The target was a ClpX-type ZB domain-containing protein from a Deltaproteobacteria bacterium.

Its sequence, possibly just one domain: MSDIQEDWRLQGQEWLREELLRYEQYKPQKAGSEHDHCEFCWTRFRTVAKEGVATEGYVTPDRRWICESCYEDFKLLFDWILEI

The starting antibody Fv, numbered sequentially along each chain: VH: EVQLVESGGGLVQPGGSLRLSCAASGLDIDESSMSWVRQAPGKGLEWVSVFYIKFGPNNADSVKGRFTISRDNSKNTLYLQMNSLRAEDTAVYYCARYRGSLGFIVWGQGTTVTVSS VL: DIQMTQSPSSLSASVGDRVTITCRASQSISVYLNWYQQKPGKAPKLLIYAASLLYSGVPSRFSGSGSGTDFTLTISSLQPEDFAIYYCQEEDKRQDQLTFGPGTKVDIK

A model of the two together, with the target as the first chain:
Amino acid sequence: MSDIQEDWRLQGQEWLREELLRYEQYKPQKAGSEHDHCEFCWTRFRTVAKEGVATEGYVTPDRRWICESCYEDFKLLFDWILEI
Amino acid sequence: EVQLVESGGGLVQPGGSLRLSCAASGLDIDESSMSWVRQAPGKGLEWVSVFYIKFGPNNADSVKGRFTISRDNSKNTLYLQMNSLRAEDTAVYYCARYRGSLGFIVWGQGTTVTVSS
Amino acid sequence: DIQMTQSPSSLSASVGDRVTITCRASQSISVYLNWYQQKPGKAPKLLIYAASLLYSGVPSRFSGSGSGTDFTLTISSLQPEDFAIYYCQEEDKRQDQLTFGPGTKVDIK
Repeated sequence: MSDIQEDWRLQGQEWLREELLRYEQYKPQKAGSEHDHCEFCWTRFRTVAKEGVATEGYVTPDRRWICESCYEDFKLLFDWILEI
Repeated sequence: EVQLVESGGGLVQPGGSLRLSCAASGLDIDESSMSWVRQAPGKGLEWVSVFYIKFGPNNADSVKGRFTISRDNSKNTLYLQMNSLRAEDTAVYYCARYRGSLGFIVWGQGTTVTVSS
Repeated sequence: DIQMTQSPSSLSASVGDRVTITCRASQSISVYLNWYQQKPGKAPKLLIYAASLLYSGVPSRFSGSGSGTDFTLTISSLQPEDFAIYYCQEEDKRQDQLTFGPGTKVDIK
């Protein structure tokens, strides 16, 4: 893996270090919310699949979302804890 | 099976220095975030310092500039260098494995530091 | 910095009692709250993380609830081994400081 610390997706997310994550189907936190974004690449999360949209991924206890690609790219850097 | 054994505590005068050690077995300290937590006699728990696995050291404001957390991966040992010690630093010092949102999941037995004239 | 308070500071209870301990944060910490048990002369042990999740090996009589600023630890039927001091601790990583509550002592009545 090359120098991951210069990745454009990394913009001060150190507070996500060692975060507890669950893999889930996307559900909006509030009724009427249409989408959320990946904390790193800003890919949209929605309940309905279409091009460029994620329908599942990793979520924190306070419901922040990380797409599968960013999870795989950054899991070693952030040492995330995957909840079963 | 994971064990953390602290050592290096003792009696020291105000303004003095002391280095605590925490020998780890059953885990590799370069693959874990490690922390020091203290407890003054008859008082509650106080976080002191953490060495995050990829993000490095962070200290409690009360010890910033005086205490330095470090590790020696070849000895599987965590250290706390304590300088400019004060009476309020008197406590049992625990080494702990820190696991992010789970908190402090493994603790040692503690080593006692007494700062007194 | 986040200030943590606990209530009550101590309580006396009998084996079999339902015990409730509260923890309050000075600002919202979402669900990022852990509970620890400490017996005399021993290091603390983790009981609850993320406000409500039981750590491995913790008996089911322990439960946690709450979010935001107000959190509760409940022991549904107190056992002899549960007489200890209980600490809450905030785990909101947007803060650079980690803070424990002052503790709640649970004594034999």

All the structures and changes in binding here were computed, and none was measured.

The first mutant had phenylalanine in place of heavy-chain Gly100 and aspartate in place of light-chain Ser30. It was predicted to bind far less tightly than the starting design. The glycine, in CDR-H3, had hydrogen-bonded through its backbone to the target's Glu18, while the serine only grazed Asp62. The mutant could not be placed reliably, so crowding by the ring and repulsion between aspartates were only guesses.

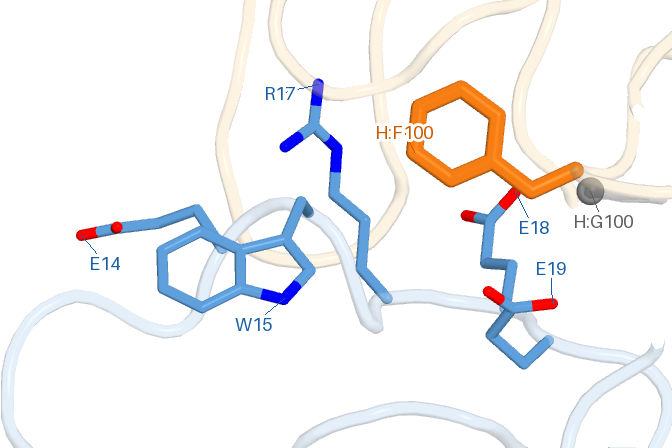
Phenylalanine in place of heavy-chain Gly100 near target Arg17, Glu18 and Glu19, with the old residue gray, the new orange and the target blue. Each close-up shows one of several predicted models, with close polar atoms joined by dashes; some don't hold up in repeat predictions, and the text doesn't count them.

Carrying tryptophan in place of heavy-chain Gly100 and phenylalanine in place of light-chain Leu53, the binder was expected to attach far less firmly. The leucine, in CDR-L2, had only brushed the target's Leu20 and Glu83. Again no trustworthy pose emerged. Both mutants had put a ring at position 100, suggesting little room there, though neither tested that alone.

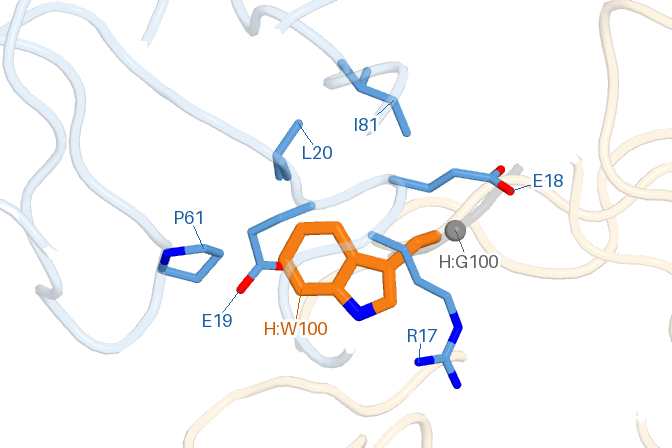
Tryptophan in place of heavy-chain Gly100, laid onto the earlier pose near target Glu18, Glu19 and Leu20.

With threonine in place of heavy-chain Ser101 and tyrosine in place of light-chain Leu53, the model gave a stronger binder than the starting design. Threonine kept serine's backbone pairing with the target's Glu18 and its hydrogen bond to Glu19, adding another bond to the Glu18 backbone and packing against Leu20. Tyrosine lay against Leu20 and Glu83 and hydrogen-bonded to the latter. Each plausibly helped by pairing a hydroxyl with extra nonpolar surface. Both swaps went forward, and this became the current lead.

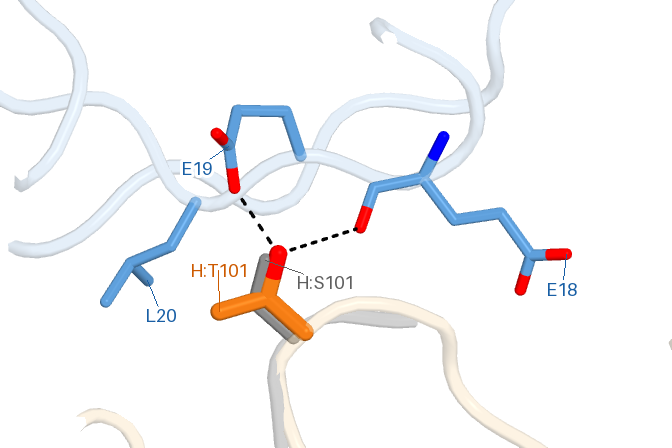
Threonine in place of heavy-chain Ser101, with target Glu18, Glu19 and Leu20.

The binder with arginine in place of heavy-chain Thr101 and phenylalanine in place of light-chain Arg94 was predicted to bind less avidly than the current lead. The new arginine kept the backbone pairing and formed a salt bridge with the target's Glu19. Phenylalanine removed a positive charge near the target's Arg64, but gave up Arg94's packing on Trp15 and found no lasting contact. Light-chain Tyr53 also let go of Glu83. The losses apparently outweighed the better charge matching.

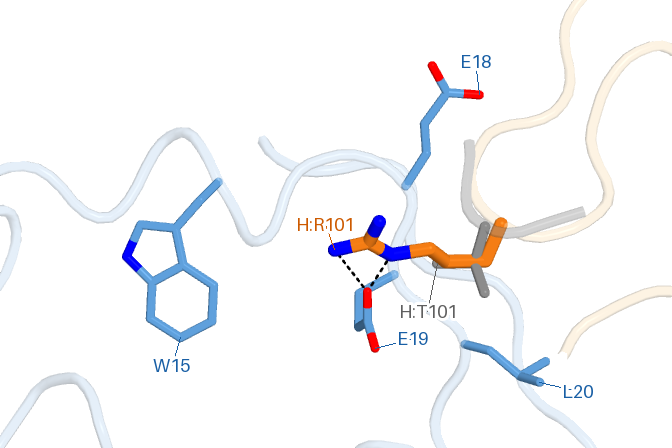
Arginine in place of heavy-chain Thr101, with target Trp15, Glu18, Glu19 and Leu20.

Next came isoleucine in place of light-chain Tyr32 and lysine in place of light-chain Tyr53, a mutant expected to bind far less tightly. Tyr32, in CDR-L1, had hydrogen-bonded to the target's Glu19 and Asp62 and rested against both and Pro61. Isoleucine could not supply those bonds, and lysine lacked a flat face for Leu20. Without a dependable pose, that explanation remained an inference.

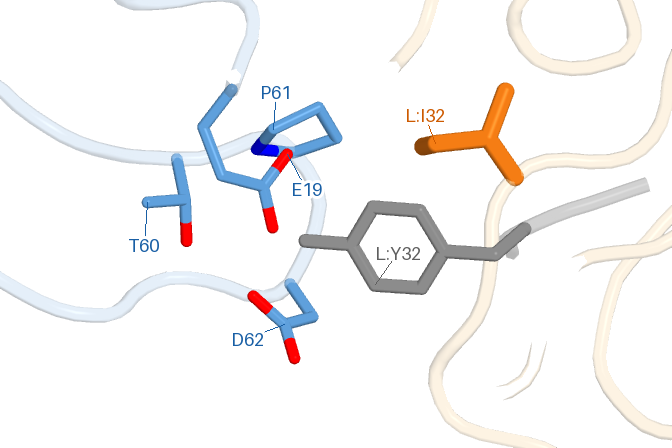
Isoleucine in place of light-chain Tyr32, with target Glu19, Thr60, Pro61 and Asp62.

Carrying arginine in place of heavy-chain Ile53 and lysine in place of heavy-chain Phe55, both in CDR-H2, the binder was modelled as attaching far less firmly. Arginine formed a salt bridge with the target's Asp79, which isoleucine had hardly reached. But lysine replaced none of phenylalanine's packing on Glu14, Arg17 and Phe78, and heavy-chain Tyr52 lost Arg17. One charge pair seemed poor compensation for two aromatic contacts.

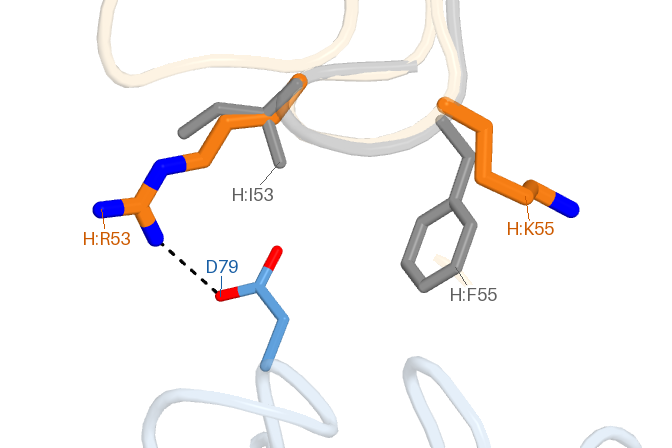
Lysine in place of heavy-chain Phe55 and arginine in place of heavy-chain Ile53, with target Asp79 and the old binder laid onto the new pose.

Lysine in place of heavy-chain Ile53, with serine in place of heavy-chain Thr101, gave a far weaker predicted binder than the current lead. Lysine also bridged to the target's Asp79. Serine held Glu19 but lost Leu20 and the Glu18 backbone pairing. Serine had made that pairing in the starting design, so the change at 53 may have shifted the fit.

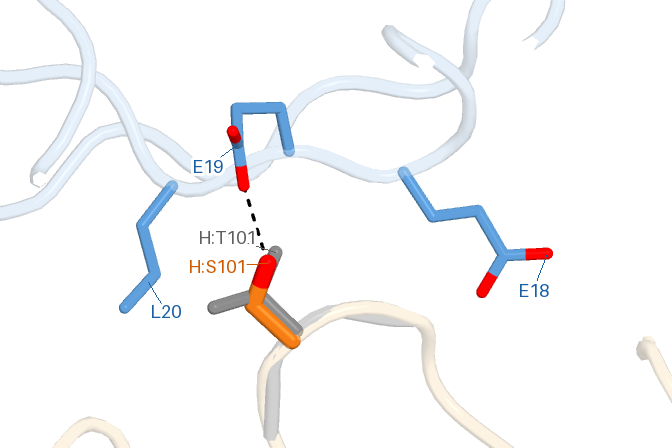
Serine in place of heavy-chain Thr101, with target Glu18, Glu19 and Leu20.

The binder with tryptophan in place of heavy-chain Tyr52 and leucine in place of light-chain Val31 was expected to bind far less avidly. Both still packed where their predecessors had, on the target's Arg17 and Pro61 respectively. However, the tyrosine's hydrogen bond to Arg17 disappeared, as did heavy-chain Thr101's backbone pairing with Glu18. The added bulk may have nudged the partners out of register.

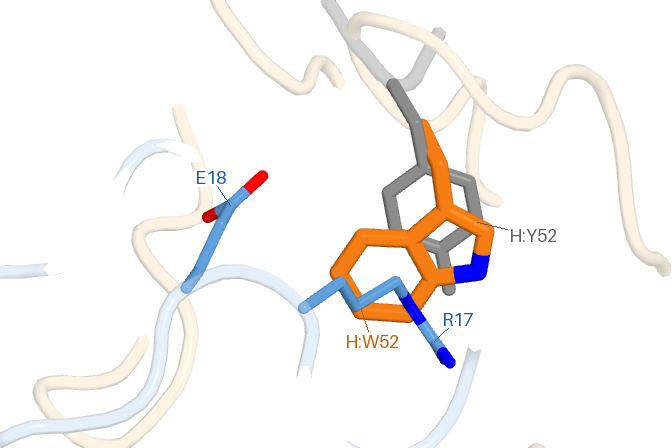
Tryptophan in place of heavy-chain Tyr52, with target Arg17 and Glu18.

The mutant with tryptophan in place of heavy-chain Thr101 and leucine in place of light-chain Tyr49 was predicted to bind far less tightly. Both original residues had leaned on the target's Leu20, the tyrosine from the framework. The complex was too uncertain to interpret, though tryptophan could hardly have copied threonine's compact hydrogen bonding.

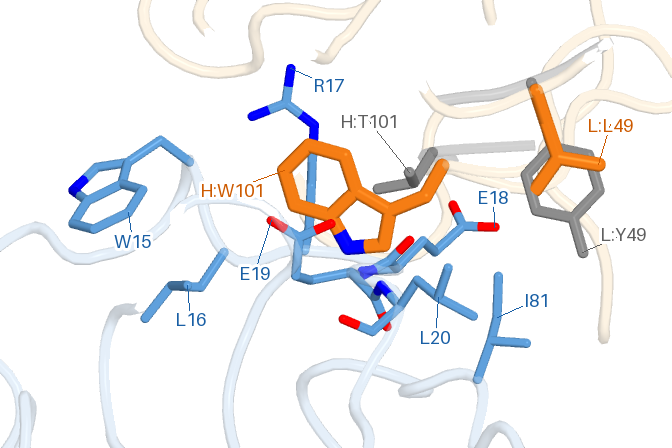
Tryptophan in place of heavy-chain Thr101 and leucine in place of light-chain Tyr49, laid onto the earlier pose near target Glu18, Glu19 and Leu20.

Carrying asparagine in place of heavy-chain Ile53 and aspartate in place of heavy-chain Thr101, the binder was expected to attach far less firmly. Asparagine, like isoleucine, scarcely met the target. Aspartate bonded to the target's Leu20 backbone, but lost the Glu18 pairing and brought negative charge beside Glu19, a likely source of repulsion. Heavy-chain Arg99 also lost its salt bridge to Asp79.

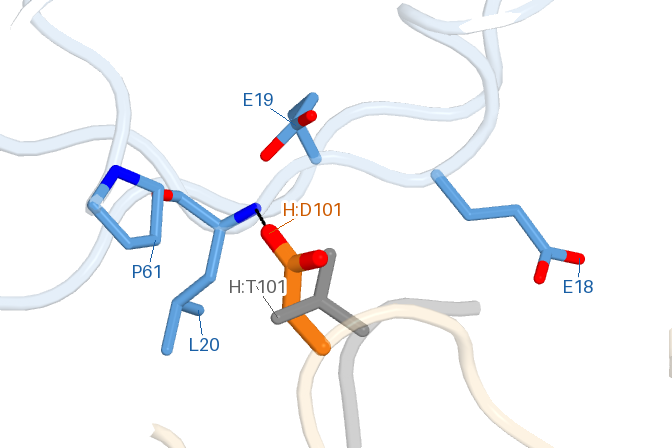
Aspartate in place of heavy-chain Thr101, with target Glu18, Glu19, Leu20 and Pro61.

With glutamate in place of heavy-chain Tyr52 and glycine in place of heavy-chain Arg99, the prediction was a far weaker binder. Arg99 had bridged the target's Glu18 and Asp79, bonded to the Asp79 backbone and packed on Ile81. Glycine did almost none of this. Glutamate paired with Arg17 but sat close to Glu18, so both swaps probably made that acidic patch less welcoming.

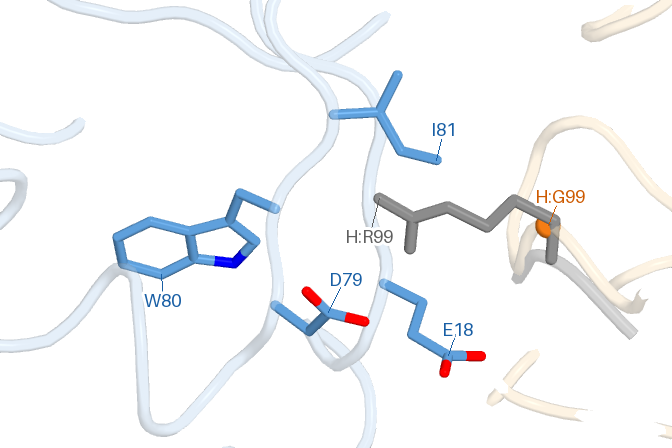
Glycine in place of heavy-chain Arg99, with target Glu18, Asp79, Trp80 and Ile81.

The binder with asparagine in place of heavy-chain Lys54 and proline in place of heavy-chain Tyr98 was predicted to bind more avidly than the current lead. Lysine had simply packed on the target's helical Leu77. Asparagine kept that contact and hydrogen-bonded to the backbones of Leu76 and Leu77, a job that suits a short amide. Proline, like tyrosine, only skimmed Glu18, though it may have stiffened CDR-H3. Their contributions could not be separated, and both went forward into the current lead.

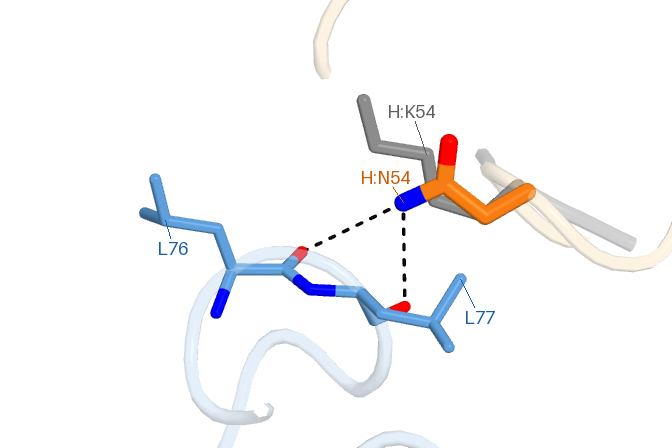
Asparagine in place of heavy-chain Lys54, with target Leu76 and Leu77.

The mutant with tyrosine in place of heavy-chain Arg99 and phenylalanine in place of light-chain Arg94 was expected to bind far less tightly than this lead. No reliable pose was found. Tyrosine, like glycine earlier, offered no charge for the target's Glu18 and Asp79, which probably mattered, although Arg94 had also been packing on Trp15.

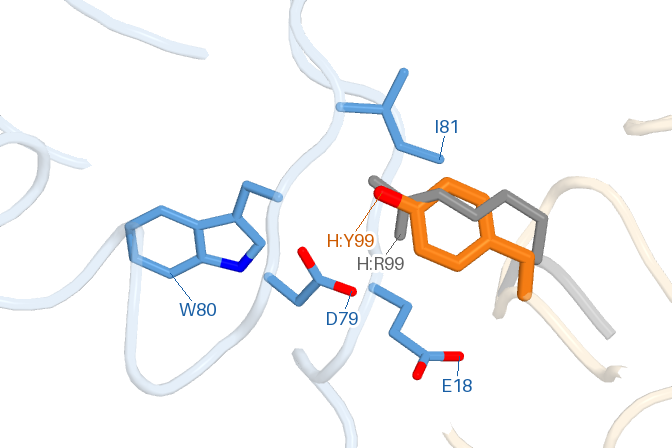
Tyrosine in place of heavy-chain Arg99, with target Glu18, Asp79, Trp80 and Ile81.

Carrying asparagine in place of heavy-chain Ser32 and glutamine in place of light-chain Lys93, the binder was modelled as attaching less firmly. Neither residue at 32 engaged the target steadily. Glutamine, in CDR-L3, kept lysine's packing on the target's Trp15 and Arg17 and bonded to their backbones, but surrendered the Glu19 salt bridge. That may have cost more than it gained, and light-chain Tyr53's contacts also loosened.

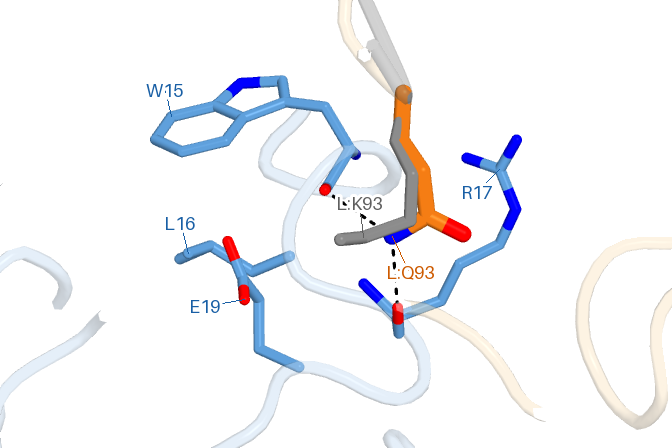
Glutamine in place of light-chain Lys93, with target Trp15, Leu16, Arg17 and Glu19.

Glutamine in place of light-chain Lys93, now with tyrosine in place of light-chain Leu98, gave a far weaker predicted binder. Glutamine made the same trade, and position 98 held no steady contact before or after. This time heavy-chain Thr101 lost its hold on the target's Glu18, Glu19 and Leu20, suggesting that the tyrosine disturbed CDR-H3 indirectly.

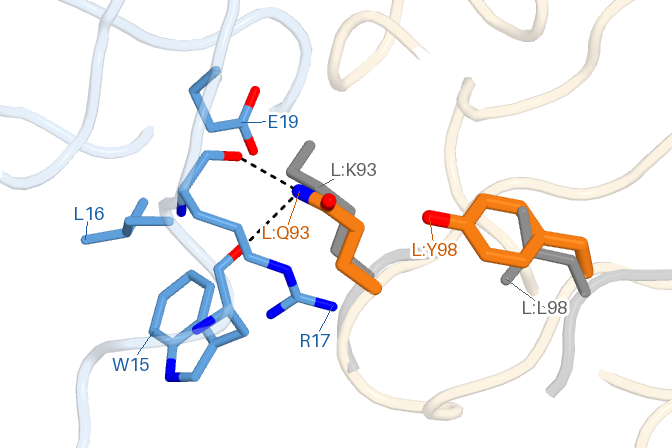
Glutamine in place of light-chain Lys93 and tyrosine in place of light-chain Leu98, with target Trp15, Leu16, Arg17 and Glu19.

The binder with glutamate in place of heavy-chain Tyr52 and threonine in place of light-chain Tyr53 was expected to bind far less avidly. Threonine made no lasting contact with the target's Leu20 or Glu83. Glutamate again paired with Arg17 while sitting near Glu18, and heavy-chain Arg99 lost both salt bridges, perhaps because the extra acid upset that network.

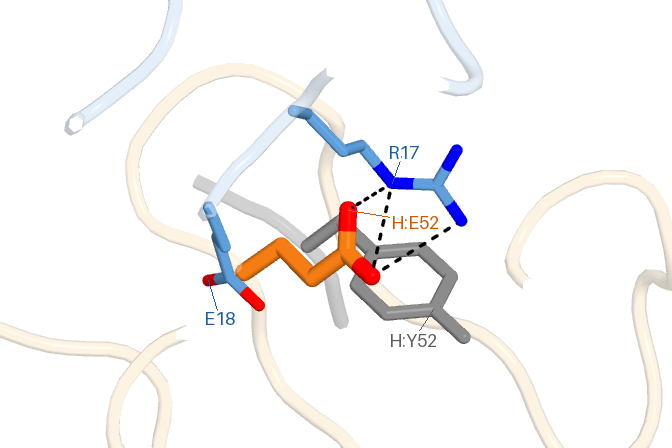
Glutamate in place of heavy-chain Tyr52, with target Arg17 and Glu18.

The best design overall therefore carried heavy-chain Asn54, Pro98 and Thr101 with light-chain Tyr53. It had a confidently modelled interface and was predicted to bind far better than the start.

Its sequence: VH: EVQLVESGGGLVQPGGSLRLSCAASGLDIDESSMSWVRQAPGKGLEWVSVFYINFGPNNADSVKGRFTISRDNSKNTLYLQMNSLRAEDTAVYYCARPRGTLGFIVWGQGTTVTVSS VL: DIQMTQSPSSLSASVGDRVTITCRASQSISVYLNWYQQKPGKAPKLLIYAASYLYSGVPSRFSGSGSGTDFTLTISSLQPEDFAIYYCQEEDKRQDQLTFGPGTKVDIK

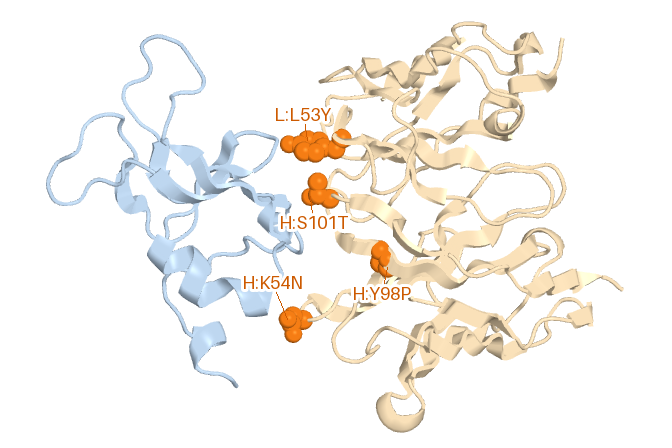
The final complex, with the target pale blue, the binder pale orange and side chains differing from the start as orange spheres.

So what did this target want? The predictions favored a binder built around its Arg17 to Glu19 loop. Heavy-chain Ser33, Arg97 and Arg99 met Glu18, with Arg99 also reaching Asp79, while light-chain Lys93 and Tyr32 met Glu19. Between them, glycine at heavy-chain 100 and a small hydroxyl-bearing threonine at 101 allowed close backbone contact.

Around that core, they favored tyrosine at heavy-chain 52 for Arg17, phenylalanine at 55 for Phe78 and its neighbors, a short amide at 54 for the Leu76 and Leu77 backbone, and tyrosine at light-chain 53 for Leu20 and Glu83. Since the swaps came in pairs, these preferences were inferences. The predictions argued against large rings at heavy-chain 100 and 101, acids beside Glu18 or Glu19, removing the positive charges facing them, and trading established packing for a new salt bridge.